# Designing a minibinder for an XRE family regulator

The target is a bacterial XRE family transcriptional regulator.

Target sequence: MSTSKRPWWDWVQKHLDDHNLLAADMVKRCSFDHARVSRWREGVNASVPHSKEVAEFFGMDVREGLIAAGYLTREESGLAEGSQAAKPRRLHVADLTDEELVDELARRLASRT

Starting minibinder: MSEKIEKAAELAVRLFDEYDPDEAYRIFSKEMMRLVEAGKITNRELDEAFEAAFEARKEKEAQ

In silico complex, binder last:
């Protein structure tokens, strides 16, 4: 669709369909529940931790989840167009893990509203 | 749509009449998970029930 009213859920649904999975299969292996998924169907985007978790469930870089949930643009993320699977390089801040950097970035982006 | 899914949609309508959406979905989810754990509905029926609840919500908002 050229215009989406629920970009996060559309992205999640696409990947569920691509892997021939049900939402129940995702909930079973993740920390969120079906009530949360229902809110996503209504157009609510995932939290930062949940967007990371869903990306990991699909075997994707967590920044793909942040992009889908609207916390980053692809340009801001540093991800190559069309690339996945590759572990992100550590950002300039020495000694932070990828998870620590994503968490810090997400906190800063969430505060902009 | 099966009788199970129709009953789930009817429950969802009653919950949306009585509660805000966040609380209604929490109550609905607890009831659906009870049915799954009891073996009364499958995971596919569970997904269908939540989709039916969403459609019931959309219809209510259109009124």
């Amino acid at each position: 669709m050229s215009t989406s009213k629920r970009p996060w859920w559309d992205w999640v649904q696409k990947h569920l369909d691509d892997h021939n999975l049900l939402a129940a299969d995702m909930v079973k292996r993740c920390s969120f529940d079906h009530a949360r998924v229902s809110r996503w169907r209504e157009g609510v985007n995932a939290s930062v931790p949940h967007s990371k978790e869903v990306a990991e469930f699909f075997g994707m870089d967590v920044r793909e989840g942040l992009i889908a949930a609207g916390y980053l643009t692809r340009e801001e993320s540093g991800l190559a167009e069309g690339s996945q699977a590759a572990k992100p390089r550590r950002l300039h801040v020495a000694d932070l893990t990828d998870e620590e950097l994503v968490d810090e970035l997400a906190r800063r982006l969430a505060s902009r509203t | 749509m099966s009788e199970k899914i129709e009953k789930a949609a009817e429950l969802a309508v009653r919950l949306f009449d009585e509660y805000d959406p966040d609380e209604a979905y929490r109550i609905f989810s607890k009831e659906m998970m009870r049915l799954v754990e009891a073996g009364k509905i499958t995971n596919r029926e569970l997904d269908e029930a939540f989709e039916a609840a969403f459609e019931a919500r959309k219809e209510k908002e259109a009124q």

None of these binders has been made or tested, and all structures and binding effects are predictions.

## Step 1: R44Y and F50I

Q: Do R44Y and F50I together help or harm predicted binding?

A: They harm it. Both sit in binder helix 3, but neither the starting design nor this variant is placed reliably on the target, so contacts cannot explain the result. The start remains the best design so far.

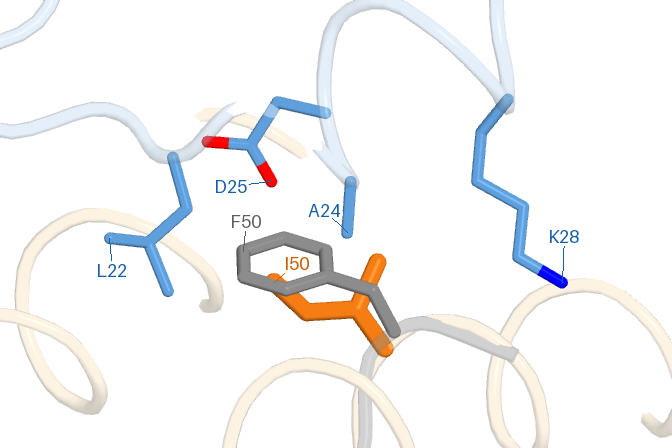
F50I near target L22, A24, D25 and K28, with the old binder laid onto the new pose; old side chains are gray, new ones orange and target residues blue. These views use one predicted model apiece and draw its polar contacts as dashes; the description keeps to bonds found in a majority of the models.

## Step 2: N43D

Q: Would the N43D variant be a stronger or a weaker candidate?

A: Far stronger, the prediction says. The binder now has a credible position on the target. Its D43, in helix 3, rests against target A24 and forms a salt bridge with target K28. Aspartate supplies a negative charge that asparagine lacks, and this pairing apparently outweighs any repulsion from nearby target D25. N43D is carried forward.

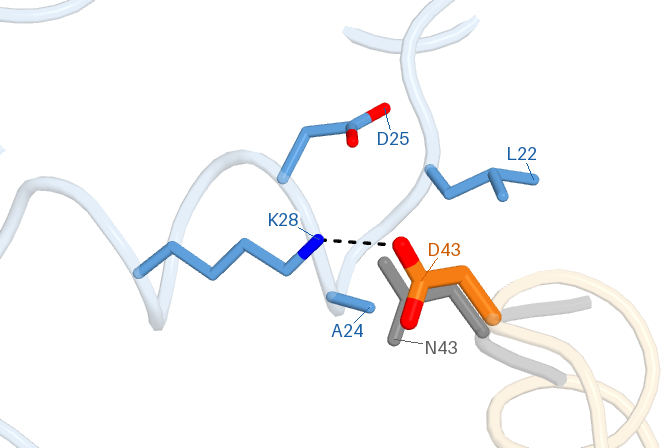
N43D with target L22, A24, D25 and K28.

## Step 3: R26N

Q: Does R26N render the binder less effective?

A: No, it is predicted to bind more effectively. This helix 2 position only grazes target A35, whether it holds arginine or asparagine, so the contacts leave the gain unexplained. R26N joins N43D in the best design so far.

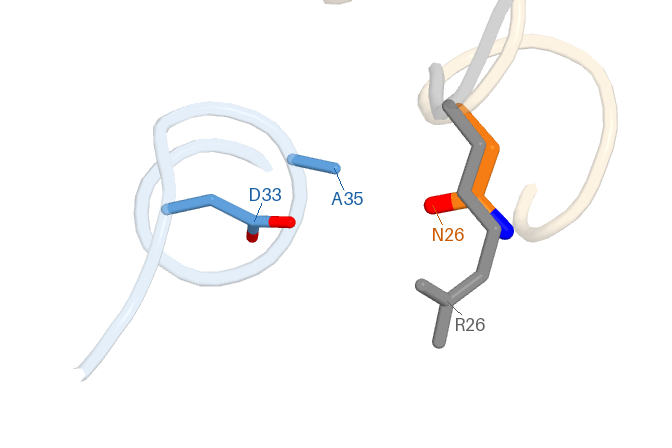
R26N with target D33 and A35.

## Step 4: D22A

Q: Would D22A make the binder better?

A: Probably not; predicted binding looks much worse. Binder D22, in helix 2, forms a salt bridge with target R39. Alanine has no charge to offer, and the variant's placement becomes uncertain, suggesting that this pair helps anchor the helix. D22 stays.

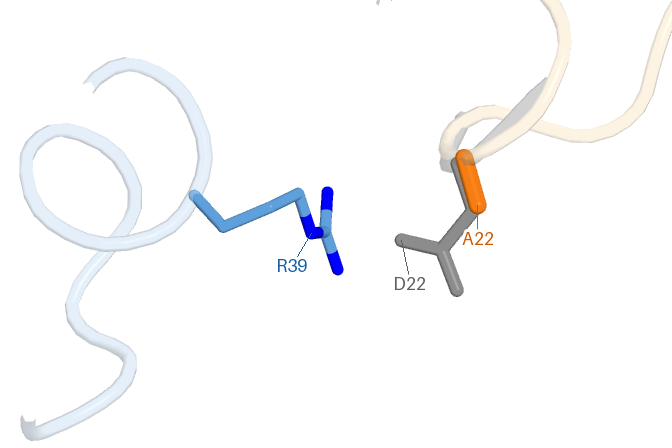
D22A with target R39, the variant laid onto the earlier design's pose.

## Step 5: F54Q

Q: Is F54Q expected to help or harm binding?

A: To harm it, badly. Binder F54, in helix 3, lies against target R41 and E42, and with glutamine no dependable arrangement emerges. Though charged at their tips, those target side chains have hydrocarbon stems, which may favor a nonpolar neighbor over an amide. The mutation is dropped.

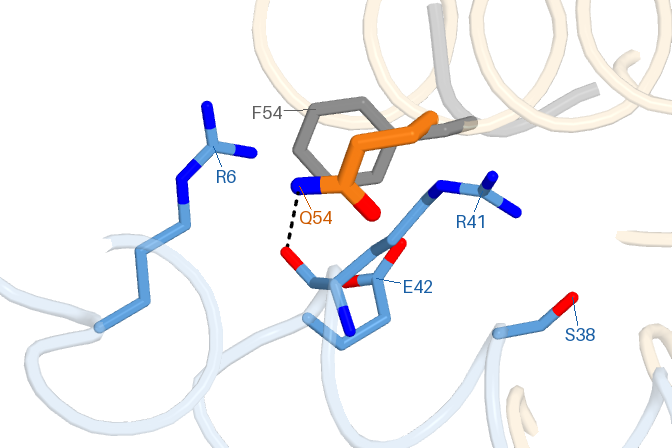
F54Q with target R6, S38, R41 and E42.

## Step 6: Y25L and F54W

Q: Would Y25L with F54W give a stronger or a weaker candidate?

A: A far weaker one, by prediction. Binder Y25, in helix 2, spreads across target A35, S38, R39 and E42 and hydrogen-bonds to E42. Leucine has neither its ring nor its hydroxyl, while tryptophan adds bulk where F54 meets target R41 and E42. Either could explain why the binder loses its clear placement, and neither is kept.

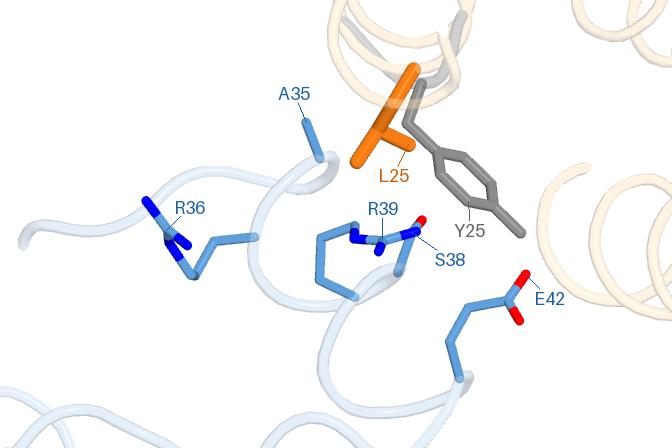
Y25L with target A35, R36, S38, R39 and E42, the variant laid onto the earlier design's pose.

## Step 7: F54H and R57F

Q: Do F54H and R57F leave the binder less effective?

A: Yes, much less effective in the prediction. Binder R57, in helix 3, lies along target E42 and forms a salt bridge with it, which phenylalanine cannot do. Histidine also brings a more polar ring to the site beside target R41 and E42. The complex becomes doubtful, and the blame cannot be divided. Both are discarded.

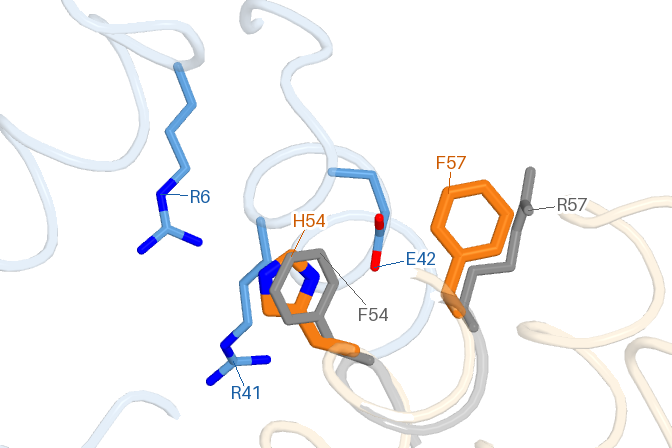
F54H and R57F with target R6, R41 and E42.

## Step 8: Y25S and S29V

Q: Would Y25S and S29V improve the binder?

A: Probably not; computed binding is far poorer. Serine retains a hydroxyl at binder position 25, but is probably too short to cover target A35, S38, R39 and E42 as tyrosine does. A turn along helix 2, valine adds bulk where S29 touches target A35. Either change might unsettle the fit, which can no longer be modelled with confidence. Both are set aside.

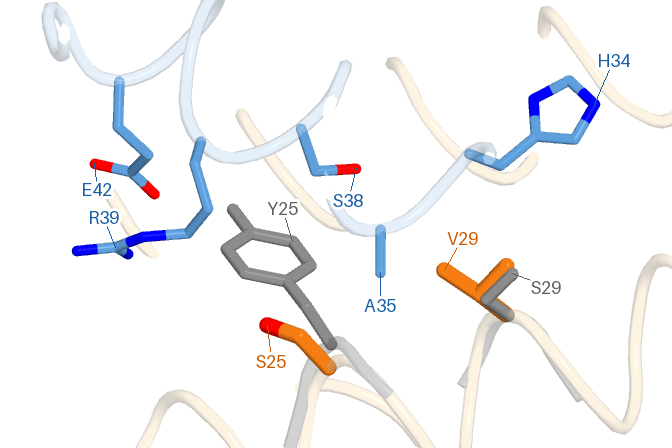
Y25S and S29V with target H34, A35, S38, R39 and E42, the variant laid onto the earlier design's pose.

## Step 9: D47A

Q: Does D47A help or harm the modelled binding?

A: It harms it greatly. Binder D47, in helix 3, sits against target L22 and A23 and hydrogen-bonds to the backbone of target A23 and A24. A carboxylate is well suited to accepting bonds from backbone NH groups. Alanine's methyl cannot do so, which plausibly explains why the binder no longer settles in a definite place. D47 remains.

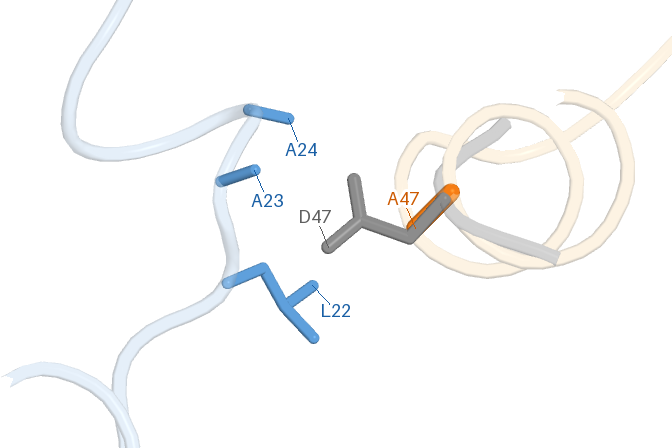
D47A with target L22, A23 and A24, the variant laid onto the earlier design's pose.

## Step 10: R57E

Q: Is the R57E variant a stronger or a weaker candidate?

A: Much weaker, to judge by the prediction. Binder R57 pairs with target E42, although it also lies near the positive target R39. Reversing its charge would suit R39 but set one acid against another at E42. The docking becomes unreliable, suggesting that E42 matters more. R57 is retained.

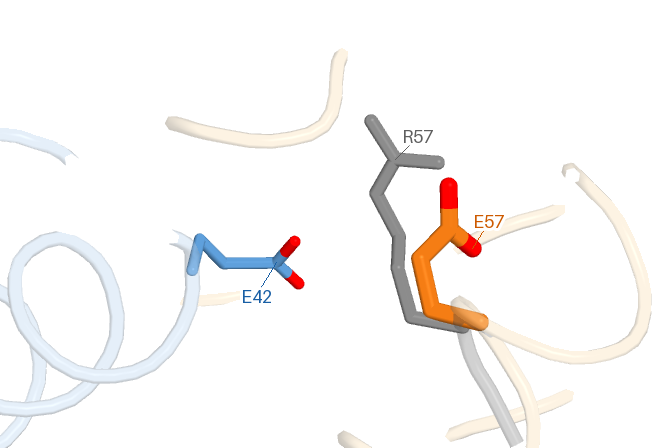
R57E with target E42, the variant laid onto the earlier design's pose.

## Step 11: R57N

Q: Does R57N make the binder less effective?

A: Yes, predicted binding falls sharply, and the binder's position is again unclear. Asparagine is neutral, so repulsion from target E42 cannot be the common cause at this site. Every replacement tried gives up arginine's reach and positive charge, pointing to the lost contact with E42. The best design so far is unchanged.

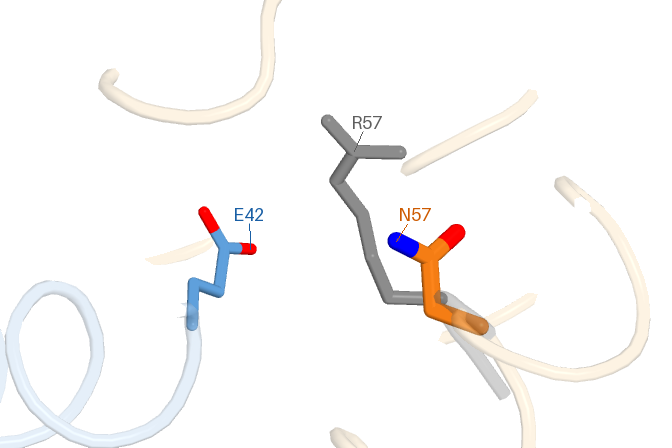
R57N with target E42.

## Step 12: F50M and F54V

Q: Would F50M and F54V make the binder better?

A: Probably, yes; predicted binding improves. In helix 3, M50 rests on target H34 as F50 did, while V54 keeps the contacts with target R41 and E42 and adds target S38. Elsewhere, binder M33 now meets target H34, binder D47 presses on target A24, and binder E51 lies against target R41.

Replacing rigid rings with slimmer nonpolar side chains may let the binder sit more snugly. That fits the poor results with polar or larger residues at position 54, though neither mutation can be credited alone. Both are carried forward.

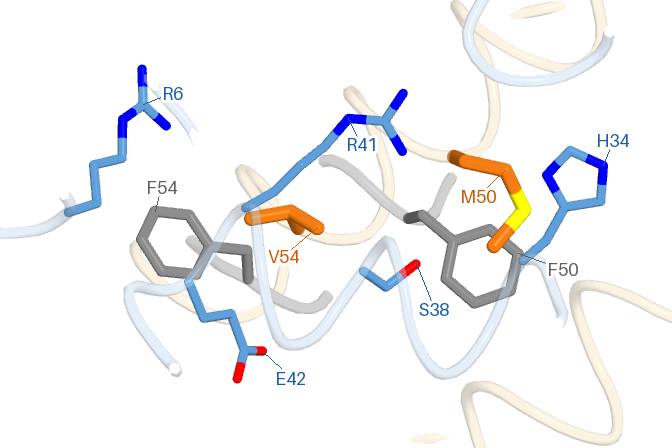
F54V and F50M with target R6, H34, S38, R41 and E42.

## Step 13: R44I

Q: Should we expect R44I to help or harm binding?

A: To harm it considerably. Arginine and isoleucine both touch target L22 from helix 3, yet with isoleucine binder D47 stops packing against target A24. A shorter, branched side chain may shift the helix, although the contacts hardly account for so large a loss. R44 stays.

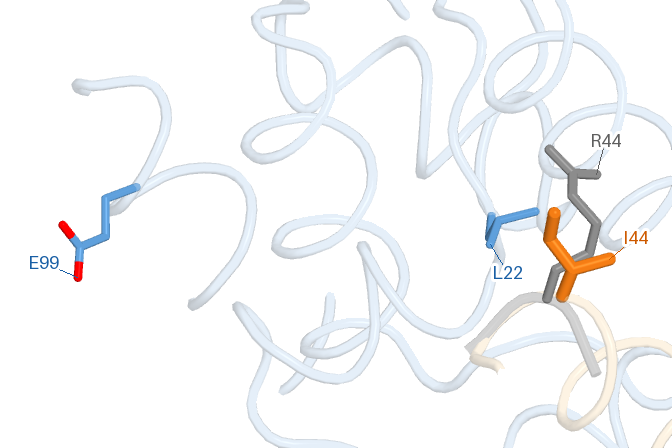
R44I with target L22 and E99.

## Step 14: D47L

Q: Would D47L yield a stronger or a weaker candidate?

A: Far weaker, the model suggests, with no trustworthy fit to the target. Leucine roughly matches aspartate's shape but cannot take over its hydrogen bonds to the backbone of target A23 and A24. Since alanine fares badly too, the site seems to need those bonds more than it needs filling. D47 is kept.

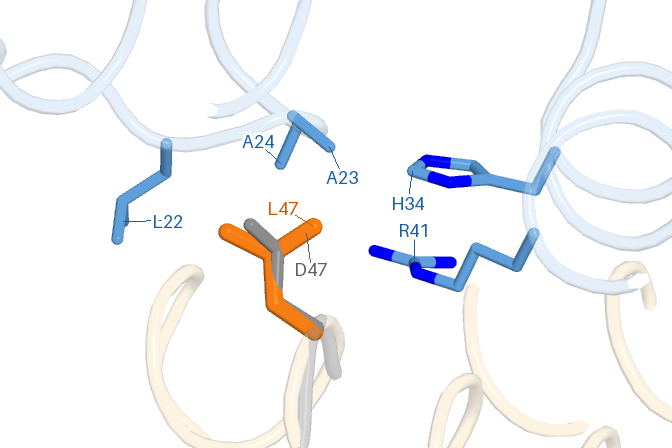
D47L with target L22, A23, A24, H34 and R41, the variant laid onto the earlier design's pose.

## Step 15: L46I

Q: Does L46I render the binder less effective?

A: Yes, it is predicted to be far less effective. Binder L46, in helix 3, nestles against target H34, and with isoleucine the binding geometry is unresolved. The two are isomers, so shape is the likely issue: branching nearer the backbone may spoil that contact or the binder's own packing. L46 remains.

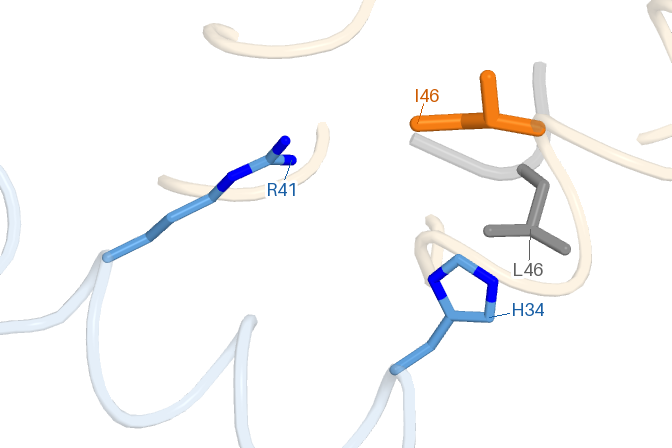
L46I with target H34 and R41.

## Step 16: S29M and E51D

Q: Would S29M and E51D improve the binder?

A: Probably not; expected binding is much worse, and the placement is uncertain. Binder S29 just brushes target H34 and A35, where methionine might crowd helix 2. Binder E51, in helix 3, lies against target R41 and forms a salt bridge with it; aspartate keeps the charge but may fall short. Either could be responsible, and both are dropped.

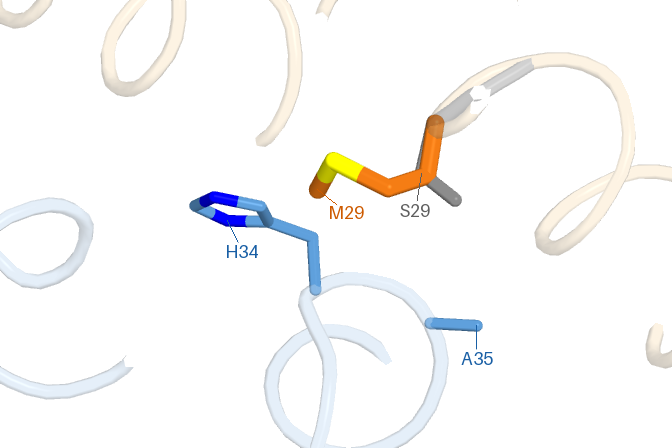
S29M with target H34 and A35, the variant laid onto the earlier design's pose.

## What this target wants from a binder

The best design overall comes from step 12 and carries R26N, N43D, F50M and F54V. It is predicted to bind far better than the start, with a confidently modelled interface.

Final sequence: MSEKIEKAAELAVRLFDEYDPDEAYNIFSKEMMRLVEAGKITDRELDEAMEAAVEARKEKEAQ

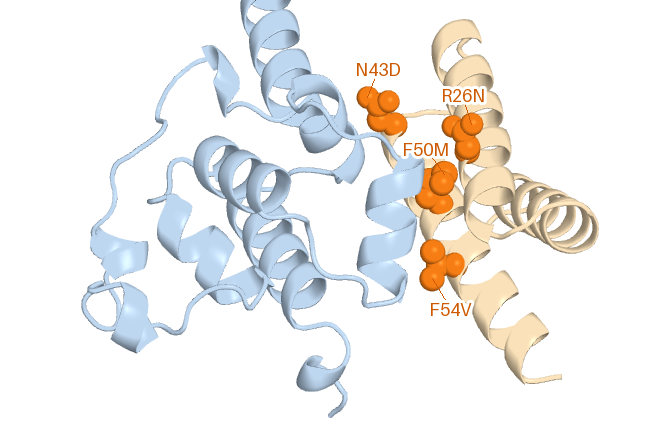
The final complex, with the target pale blue, the binder pale orange and side chains that differ from the start as orange spheres.

The predictions favor matched charges along binder helices 2 and 3: D22 with target R39, D43 with target K28, and R57 with target E42. Binder E51 also pairs with target R41, though it is never changed alone. Some like-charge neighbors appear tolerable, including binder K58 near target R6. Binder D47 seems to need its carboxylate for the backbone of target A23 and A24.

For packing, they favor binder L46, with M33 and M50, around target H34, and a compact V54 against target S38, R41 and E42. Binder Y25 offers a broad ring and a hydrogen bond to target E42, while S29 stays small, though the evidence for both comes from paired mutations. Arginine is preferred over isoleucine at binder position 44, and asparagine over arginine at 26, for less clear reasons.

The predictions argue against removing the salt bridges, making binder position 47 nonpolar, putting a polar residue at 54, or assuming that isoleucine can stand in for leucine at 46.